Engineer: The target is a bacterial putative 3-methyladenine DNA glycosylase: MKKLSREFYTRADTLQIAQDLLGKTLVIPNADGARVSGMIVETEAYLGIEDKAAHSYGNRRTKRTETMFATGGTVYIFFIYGMYFQFNVVVGEKDVPHAVLIRAVEPIENIELMRERRGAMKDTNLTSGPGKLCIALGVDKTFNNEDLLGNRAWLEECAKISDEKITCGKRVGIDYAEEYAEKLWRFWITDNPFVSRKSLRQAPANRR

The starting minibinder is: GRKEFIRVDGQFFEMLKKIAAEGDREKLIQLKKDYLEKMKEFPDPQFEDIIEEMANLMDRVIEAGPHYDDVFDLI

Predicted starting complex, target first:
């Protein structure tokens, strides 16, 4: 499997990147070097300065959001709710603060380690949310600013998911974002059982 | 510091889950007030967005009422 190149991440169309990430395999080796991986099945796009839901809204550039201004292919880790990390892929050119949140993956390699990390539970609950997948894959704050072309975390090429198999909908938990709360900037693989429960429950009428 | 912030923020998240399950709307509203008051002890700008996201989560749990589990399923 071939790592995605810089050119994949530095494209200008964040919404297209968010869709193209579907079906790619996120690989994060365990400390012993064994592969731990999941196929991306749900993403959300955050479009920078104009996007009232984005951390970089209004060109907000703080110590925390500085990572969003890095070149595409940089990992941005956000801590939330006292115990969860969220894995974001910075996209676009340097100083364009766009990102794609990885919301869910389908387990591919080393599922037993994911079970150990998540506890005894149904496999469809291992990685079906942004906090869940970070626990399962072993993601913590030390991944912030990592390069996806490097060896700590990377994405691997996969066959493109056809457009008719992609569903879109409103992003989760951003009701405060006014008119941006209505944008259909969450994307998932239609009917995949590892998507978030909200995506599983949504009617198929919002198919892309 | 940062370690103390994480510990306190996590304690409020656990209280949020417990109180939501009890169905006590007034306790949820009080929990949000207590959280925002406590977080004045952590003025470092690096925490501002994290505090705001927790407050937004609390609002969503309050608004969800009996459907609070749907809010937590999204994490």
């Amino acid at each position: 499997m071939k790592k995605l190149s810089r050119e994949f991440y530095t494209r200008a169309d964040t919404l297209q990147i968010a869709q193209d990430l579907l079906g790619k395999t996120l690989v994060i080796p365990n400390a012993d070097g064994a592969r731990v991986s999941g196929m991306i099945v749900e993403t959300e796009a955050y479009l920078g300065i104009e996007d009232k839901a984005a951390h970089s809204y209004g060109n907000r550039r703080t110590k925390r959001t500085e990572t969003m201004f890095a070149t595409g292919g940089t990992v941005y880790i956000f801590f939330i709710y006292g115990m969860y990390f969220q894995f974001n892929v910075v996209v676009g050119e340097k100083d364009v603060p766009h990102a794609v949140l990885i919301r869910a993956v389908e387990p591919i390699e080393n599922i037993e380690l994911m079970r150990e990390r998540r506890g005894a539970m149904k496999d469809t609950n291992l990685t079906s949310g942004p906090g869940k997948l970070c626990i399962a894959l072993g993601v913590d704050k030390t991944f912030n600013n990592e390069d996806l072309l490097g060896n700590r975390a990377w994405l691997e090429e996969c066959a493109k998911i056809s457009d008719e198999k992609i569903t879109c909908g409103k992003r989760v938990g951003i009701d405060y974002a006014e008119e941006y709360a209505e944008k259909l900037w969450r994307f998932w693989i239609t009917d995949n059982p590892f998507v978030s429960r909200k995506s599983l429950r949504q009617a198929p009428a919002n198919r892309r | 510091g940062r370690k103390e912030f994480i510990r306190v923020d996590g304690q409020f998240f656990e209280m949020l889950k417990k109180i939501a399950a009890e169905g006590d709307r007034e306790k949820l509203i009080q929990l949000k007030k207590d959280y925002l008051e406590k977080m004045k002890e952590f003025p470092d700008p690096q925490f501002e967005d994290i505090i705001e996201e927790m407050a937004n989560l609390m609002d969503r749990v309050i608004e969800a009422g009996p459907h609070y589990d749907d809010v937590f399923d999204l994490i």

Analyst: Every structure and binding effect discussed here is computed, not measured.

Engineer: The first step is D to I at position 49, where the binder's aspartate forms a salt bridge with target R60 and touches R64 and F78. Where does this variant stand against the start?

Analyst: Far ahead in predicted binding, so it becomes the working design. I49 rests against target H55, R60 and F78. This partly aromatic patch probably suits a hydrophobic side chain better than a carboxylate, which is costly to strip of water.

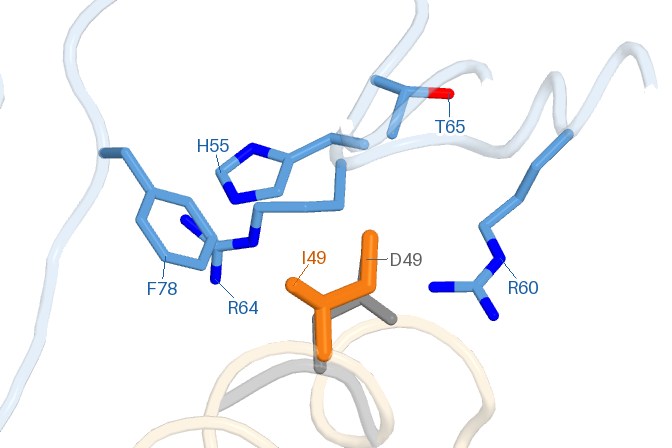
D to I at position 49, with the old side chain gray, the new one orange, and target H55, R60, R64 and F78 blue. The close-ups each come from a single predicted structure, whose polar contacts are dashed; some don't hold up in repeat predictions, and the text doesn't count them.

Engineer: Next come I to F at position 6, E to R at 14, D to Y at 69 and I to T at 75. Binder I6 touches target F79, E14 grazes M83, D69 has no lasting partner, and I75 meets Y81 and Y84. Does this hurt binding?

Analyst: Yes, it is predicted to, and the set is dropped. F6 adds target R64, while the other three keep their contact patterns. Polar threonine may suit the target's tyrosines less well, but no single mutation can be blamed.

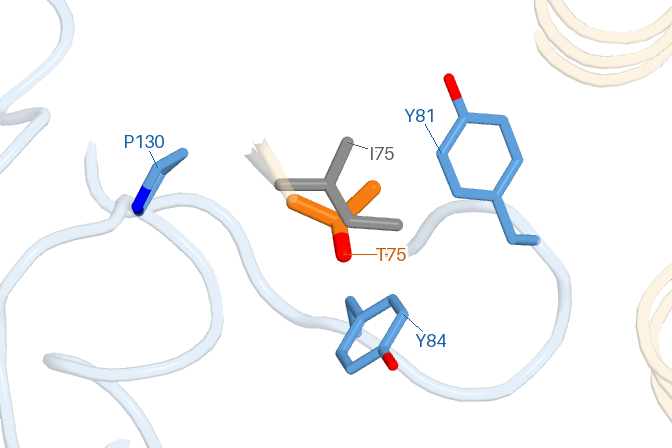
I to T at position 75, near target Y81, Y84 and P130.

Engineer: Summarise the consequence of R to H at position 60, where the binder's arginine lies against target G173.

Analyst: Greatly reduced predicted binding, so arginine stays. The variant cannot be placed reliably, leaving no contacts to explain the loss. Histidine may simply lack the reach.

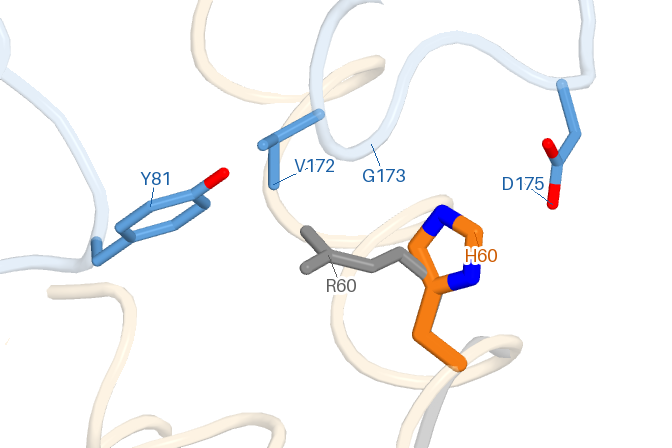
R to H at position 60, overlaid on the earlier pose, with target Y81, V172, G173 and D175.

Engineer: Binder D9 touches target G82 and hydrogen-bonds to its backbone. With D to H at position 9, does the variant retain less affinity?

Analyst: Yes, far less is predicted, and aspartate stays. H9 bonds to the backbone of target Y81 and touches G82 and M83. The binder shifts, separating its I6 from target F79 and its F13 from target Y81. The ring probably cannot reproduce aspartate's fit against this loop.

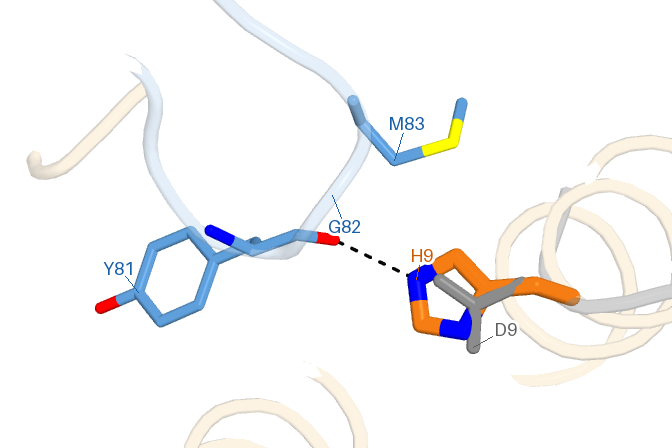
D to H at position 9, with the old binder overlaid on the new pose beside target Y81, G82 and M83.

Engineer: Binder G10 only brushes target G82. Does G to L at position 10 give a tighter hold?

Analyst: Seemingly not; the modelled grip loosens sharply, so glycine remains. L10 presses against target G82 and M83, and binder E53 trades its hydrogen bond with target Y176 for one with H55. Bulk here may disturb how the binder sits.

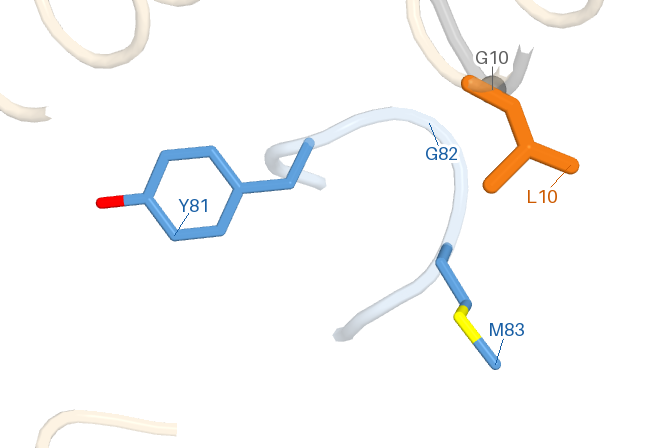
G to L at position 10, beside target Y81, G82 and M83.

Engineer: Now take D to I at position 9, G to Y at 10, R to L at 60 and D to S at 69. The first two sit by target G82, the third by G173, and the fourth has no stable contact. Would this outcompete the working design?

Analyst: No, it is expected to lose badly and is set aside. No dependable bound arrangement emerges. Positions 9, 10 and 60 each look sensitive alone, but their shares here cannot be separated.

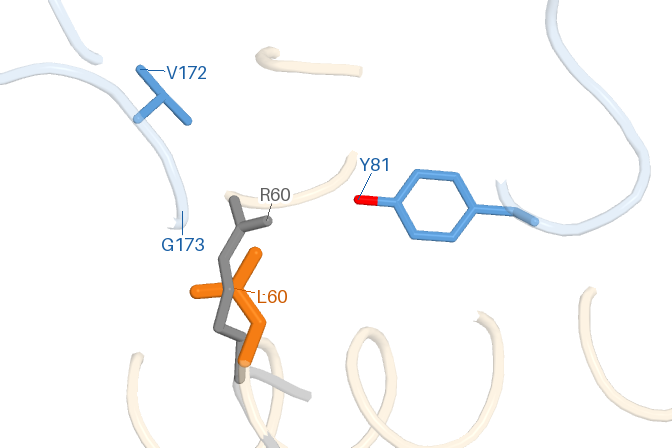
R to L at position 60, with target Y81, V172 and G173.

Engineer: Binder F13 nestles among target Y81, M83 and Y84. Where does F to I at position 13 stand?

Analyst: Far behind the working design in predicted binding, so F13 stays. The variant's placement is uncertain, though a smaller, branched side chain plausibly cannot cover what the aromatic ring does.

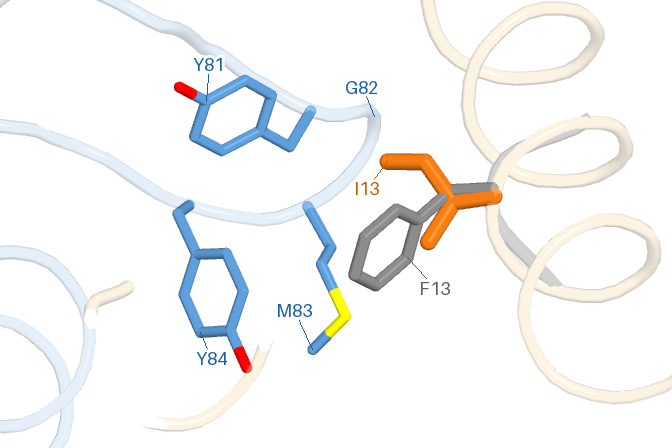
F to I at position 13, overlaid on the earlier pose, with target Y81, M83 and Y84.

Engineer: Binder E53 touches target I80 and hydrogen-bonds to Y176. Does E to A at position 53 hurt binding?

Analyst: Yes, severely in the prediction, and it is not kept. There is no trustworthy pose to inspect, but alanine is probably too short to fill the space.

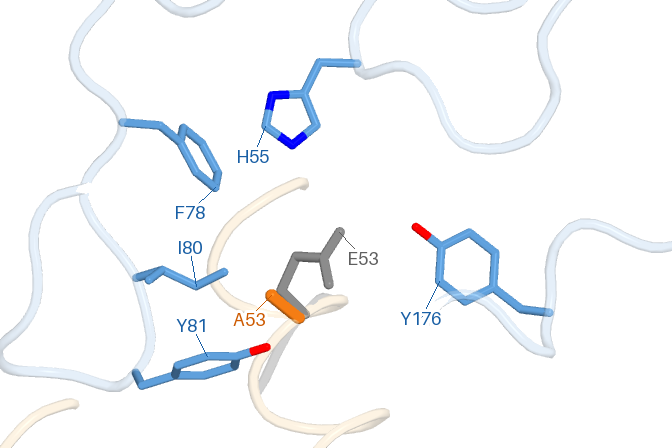
E to A at position 53, overlaid on the earlier pose, with target F78, I80 and Y176.

Engineer: Summarise the effect of E to F at position 53, replacing that same glutamate beside target I80 and Y176.

Analyst: Reduced predicted binding, so glutamate remains. F53 contacts target H55, F78 and I80 but not Y176, and binder D9 loses its packing against target G82. The rigid ring may be an awkward shape for this space.

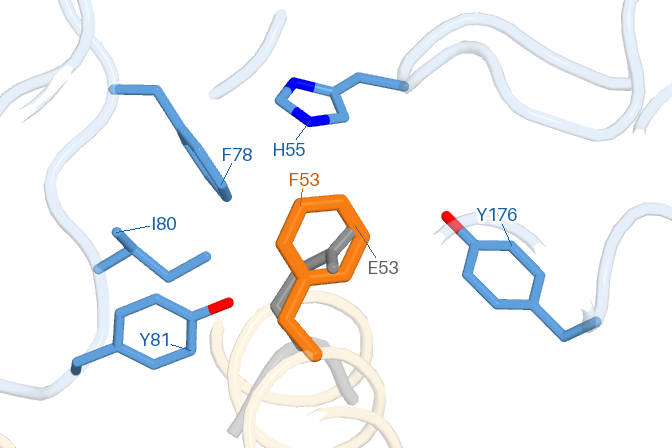
E to F at position 53, among target H55, F78, I80 and Y176.

Engineer: Binder R2 sits near target R64 and K141, both also positive. Does R to E at position 2 leave less affinity?

Analyst: No, it is predicted to hold far more, and E2 joins I49 in the working design. E2 forms a salt bridge with target R64, which binder Q46 now also engages, while binder I50 gains target F79. Turning repulsion into attraction is the likely reason.

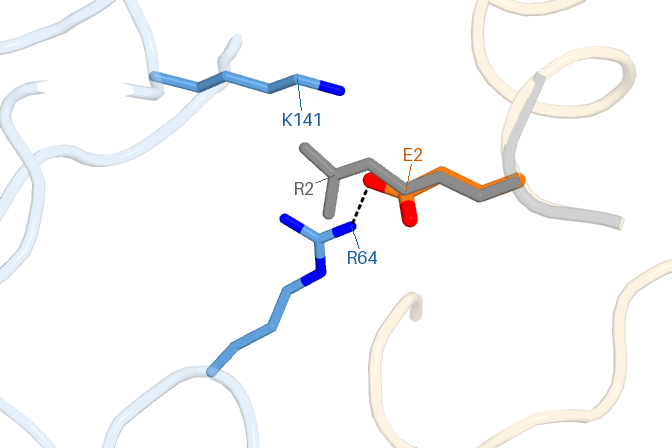
R to E at position 2, with target R64 and K141.

Engineer: Binder D69 has no regular partner on the target. Does D to E at position 69 tighten the hold?

Analyst: Seemingly not; the computed grip stays similar, and the working design is unchanged. E69 also finds no lasting contact, which probably explains why the extra length matters little.

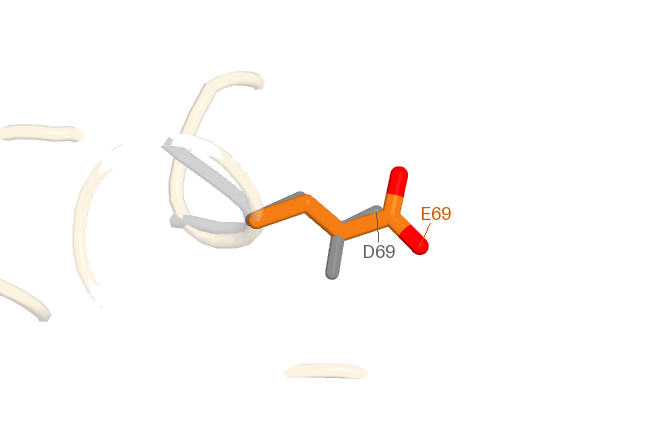
D to E at position 69, with no target residue near enough to draw.

Engineer: Binder I50 lies against target R64, F78 and F79. Would I to N at position 50 outcompete the working design?

Analyst: No, it is predicted to lose, so this variant is dropped. N50 keeps target F78 and bonds to the backbone of F79, but it leaves R64, and binder Q46 also loses contacts there. In this setting, the new bond apparently fails to repay those losses.

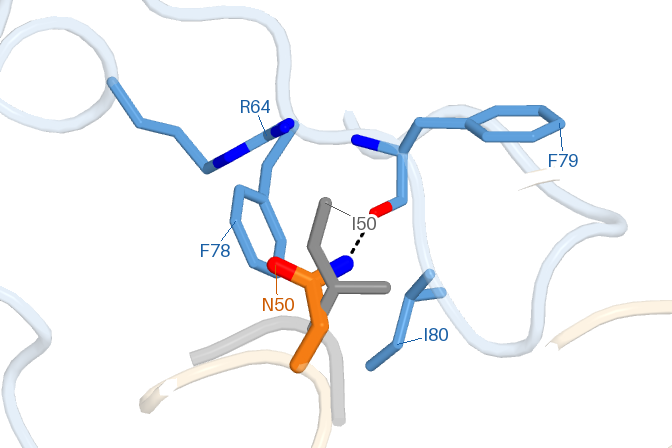
I to N at position 50, beside target R64, F78 and F79.

Engineer: This step combines I to D at position 6, I to N at 50, E to I at 52 and D to E at 69. Binder I6 touches target F79, E52 pairs with target R60, and I50 and D69 are as just described. Where does it stand?

Analyst: Ahead in predicted binding, and all four enter the working design. D6 forms a salt bridge with target R64 while still touching F79. N50 hydrogen-bonds to target R64 and the F79 backbone, I52 meets target Y176, and E69 pairs with target R201. Binder E2 now pairs with target K63.

Since N50 alone is unfavorable and E69 alone neutral, their surroundings may matter, or the other mutations may carry them. None can take sole credit.

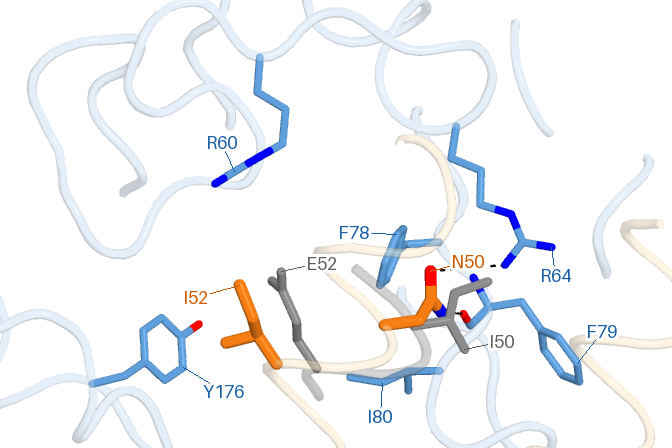
I to N at position 50 and E to I at 52, with target R60, R64, F78, F79 and Y176.

Engineer: Binder E53 now rests on target I80 and Y176, still hydrogen-bonding to the latter. Does E to I at position 53 hurt binding?

Analyst: No, predicted binding is essentially unchanged, and E53 stays. I53 touches target F78, I80, Y81 and Y176. Good packing seemingly can replace the hydrogen bond, although the comparison with alanine and phenylalanine spans different working designs.

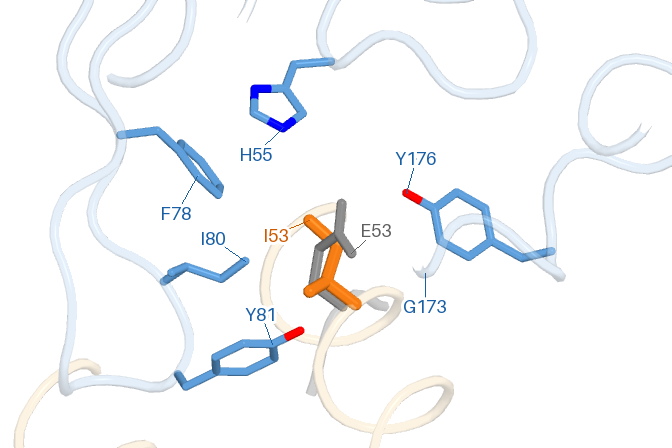
E to I at position 53, among target F78, I80, Y81 and Y176.

Engineer: Consider F to Y at position 13, E to L at 14, E to L at 53 and N to H at 56. Binder F13 meets target Y81, M83 and Y84, E14 skims M83, E53 meets I80 and Y176, and N56 engages G173, D175 and Y176. Summarise the consequence.

Analyst: About the same predicted binding, so none is kept. Y13 adds a hydrogen bond to target Y84, L14 settles against M83, L53 touches F78, I80 and Y176, and H56 bonds to the D175 backbone. Binder I75 loses its backbone bond with target G131. Gains and losses may cancel.

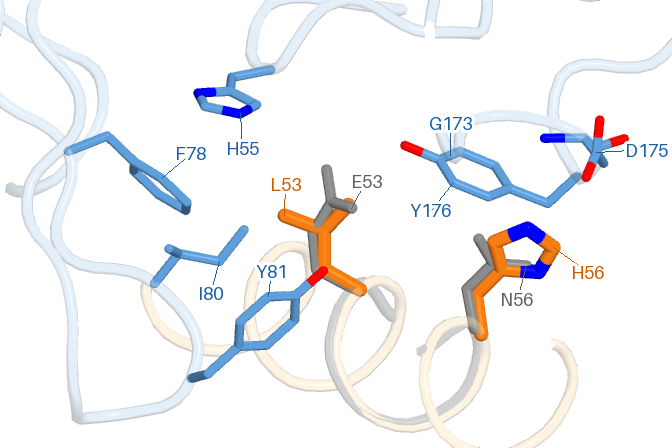
E to L at position 53 and N to H at 56, with target F78, I80, G173, D175 and Y176.

Engineer: Which design ranks best overall?

Analyst: The one carrying E2, D6, I49, N50, I52 and E69. It has a confidently modelled interface and is predicted to bind far better than the start: GEKEFDRVDGQFFEMLKKIAAEGDREKLIQLKKDYLEKMKEFPDPQFEINIIEMANLMDRVIEAGPHYEDVFDLI

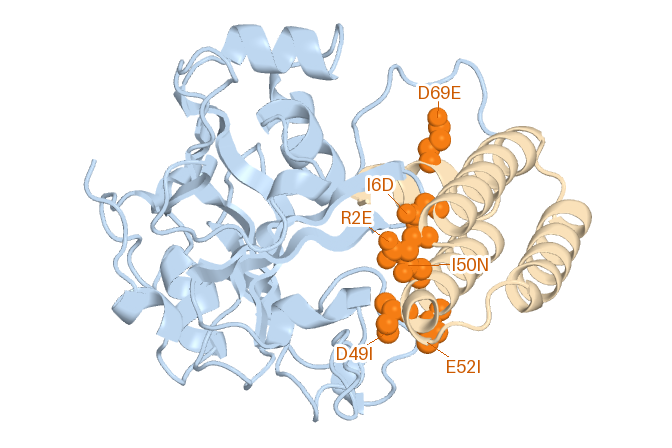
The final complex, with the target pale blue, the binder pale orange and side chains that differ from the start as orange spheres.

Engineer: What does this target want from a binder?

Analyst: The predictions most clearly favor a hydrophobic residue at binder position 49, against target H55 and F78, and an acid at position 2, near target K63 and R64. Binder D6, N50, I52 and E69 are supported only as a group.

They also favor keeping the binder's D9, tiny G10 and aromatic F13 against target Y81 to Y84, and its long R60 beside target G173. Position 53 seems to need a medium-sized side chain, polar or not, reaching target I80 and Y176. They argue against positive charge at binder position 2, histidine at 9 or 60, bulk at 10, losing the ring at 13, asparagine alone at 50, and alanine or phenylalanine at 53.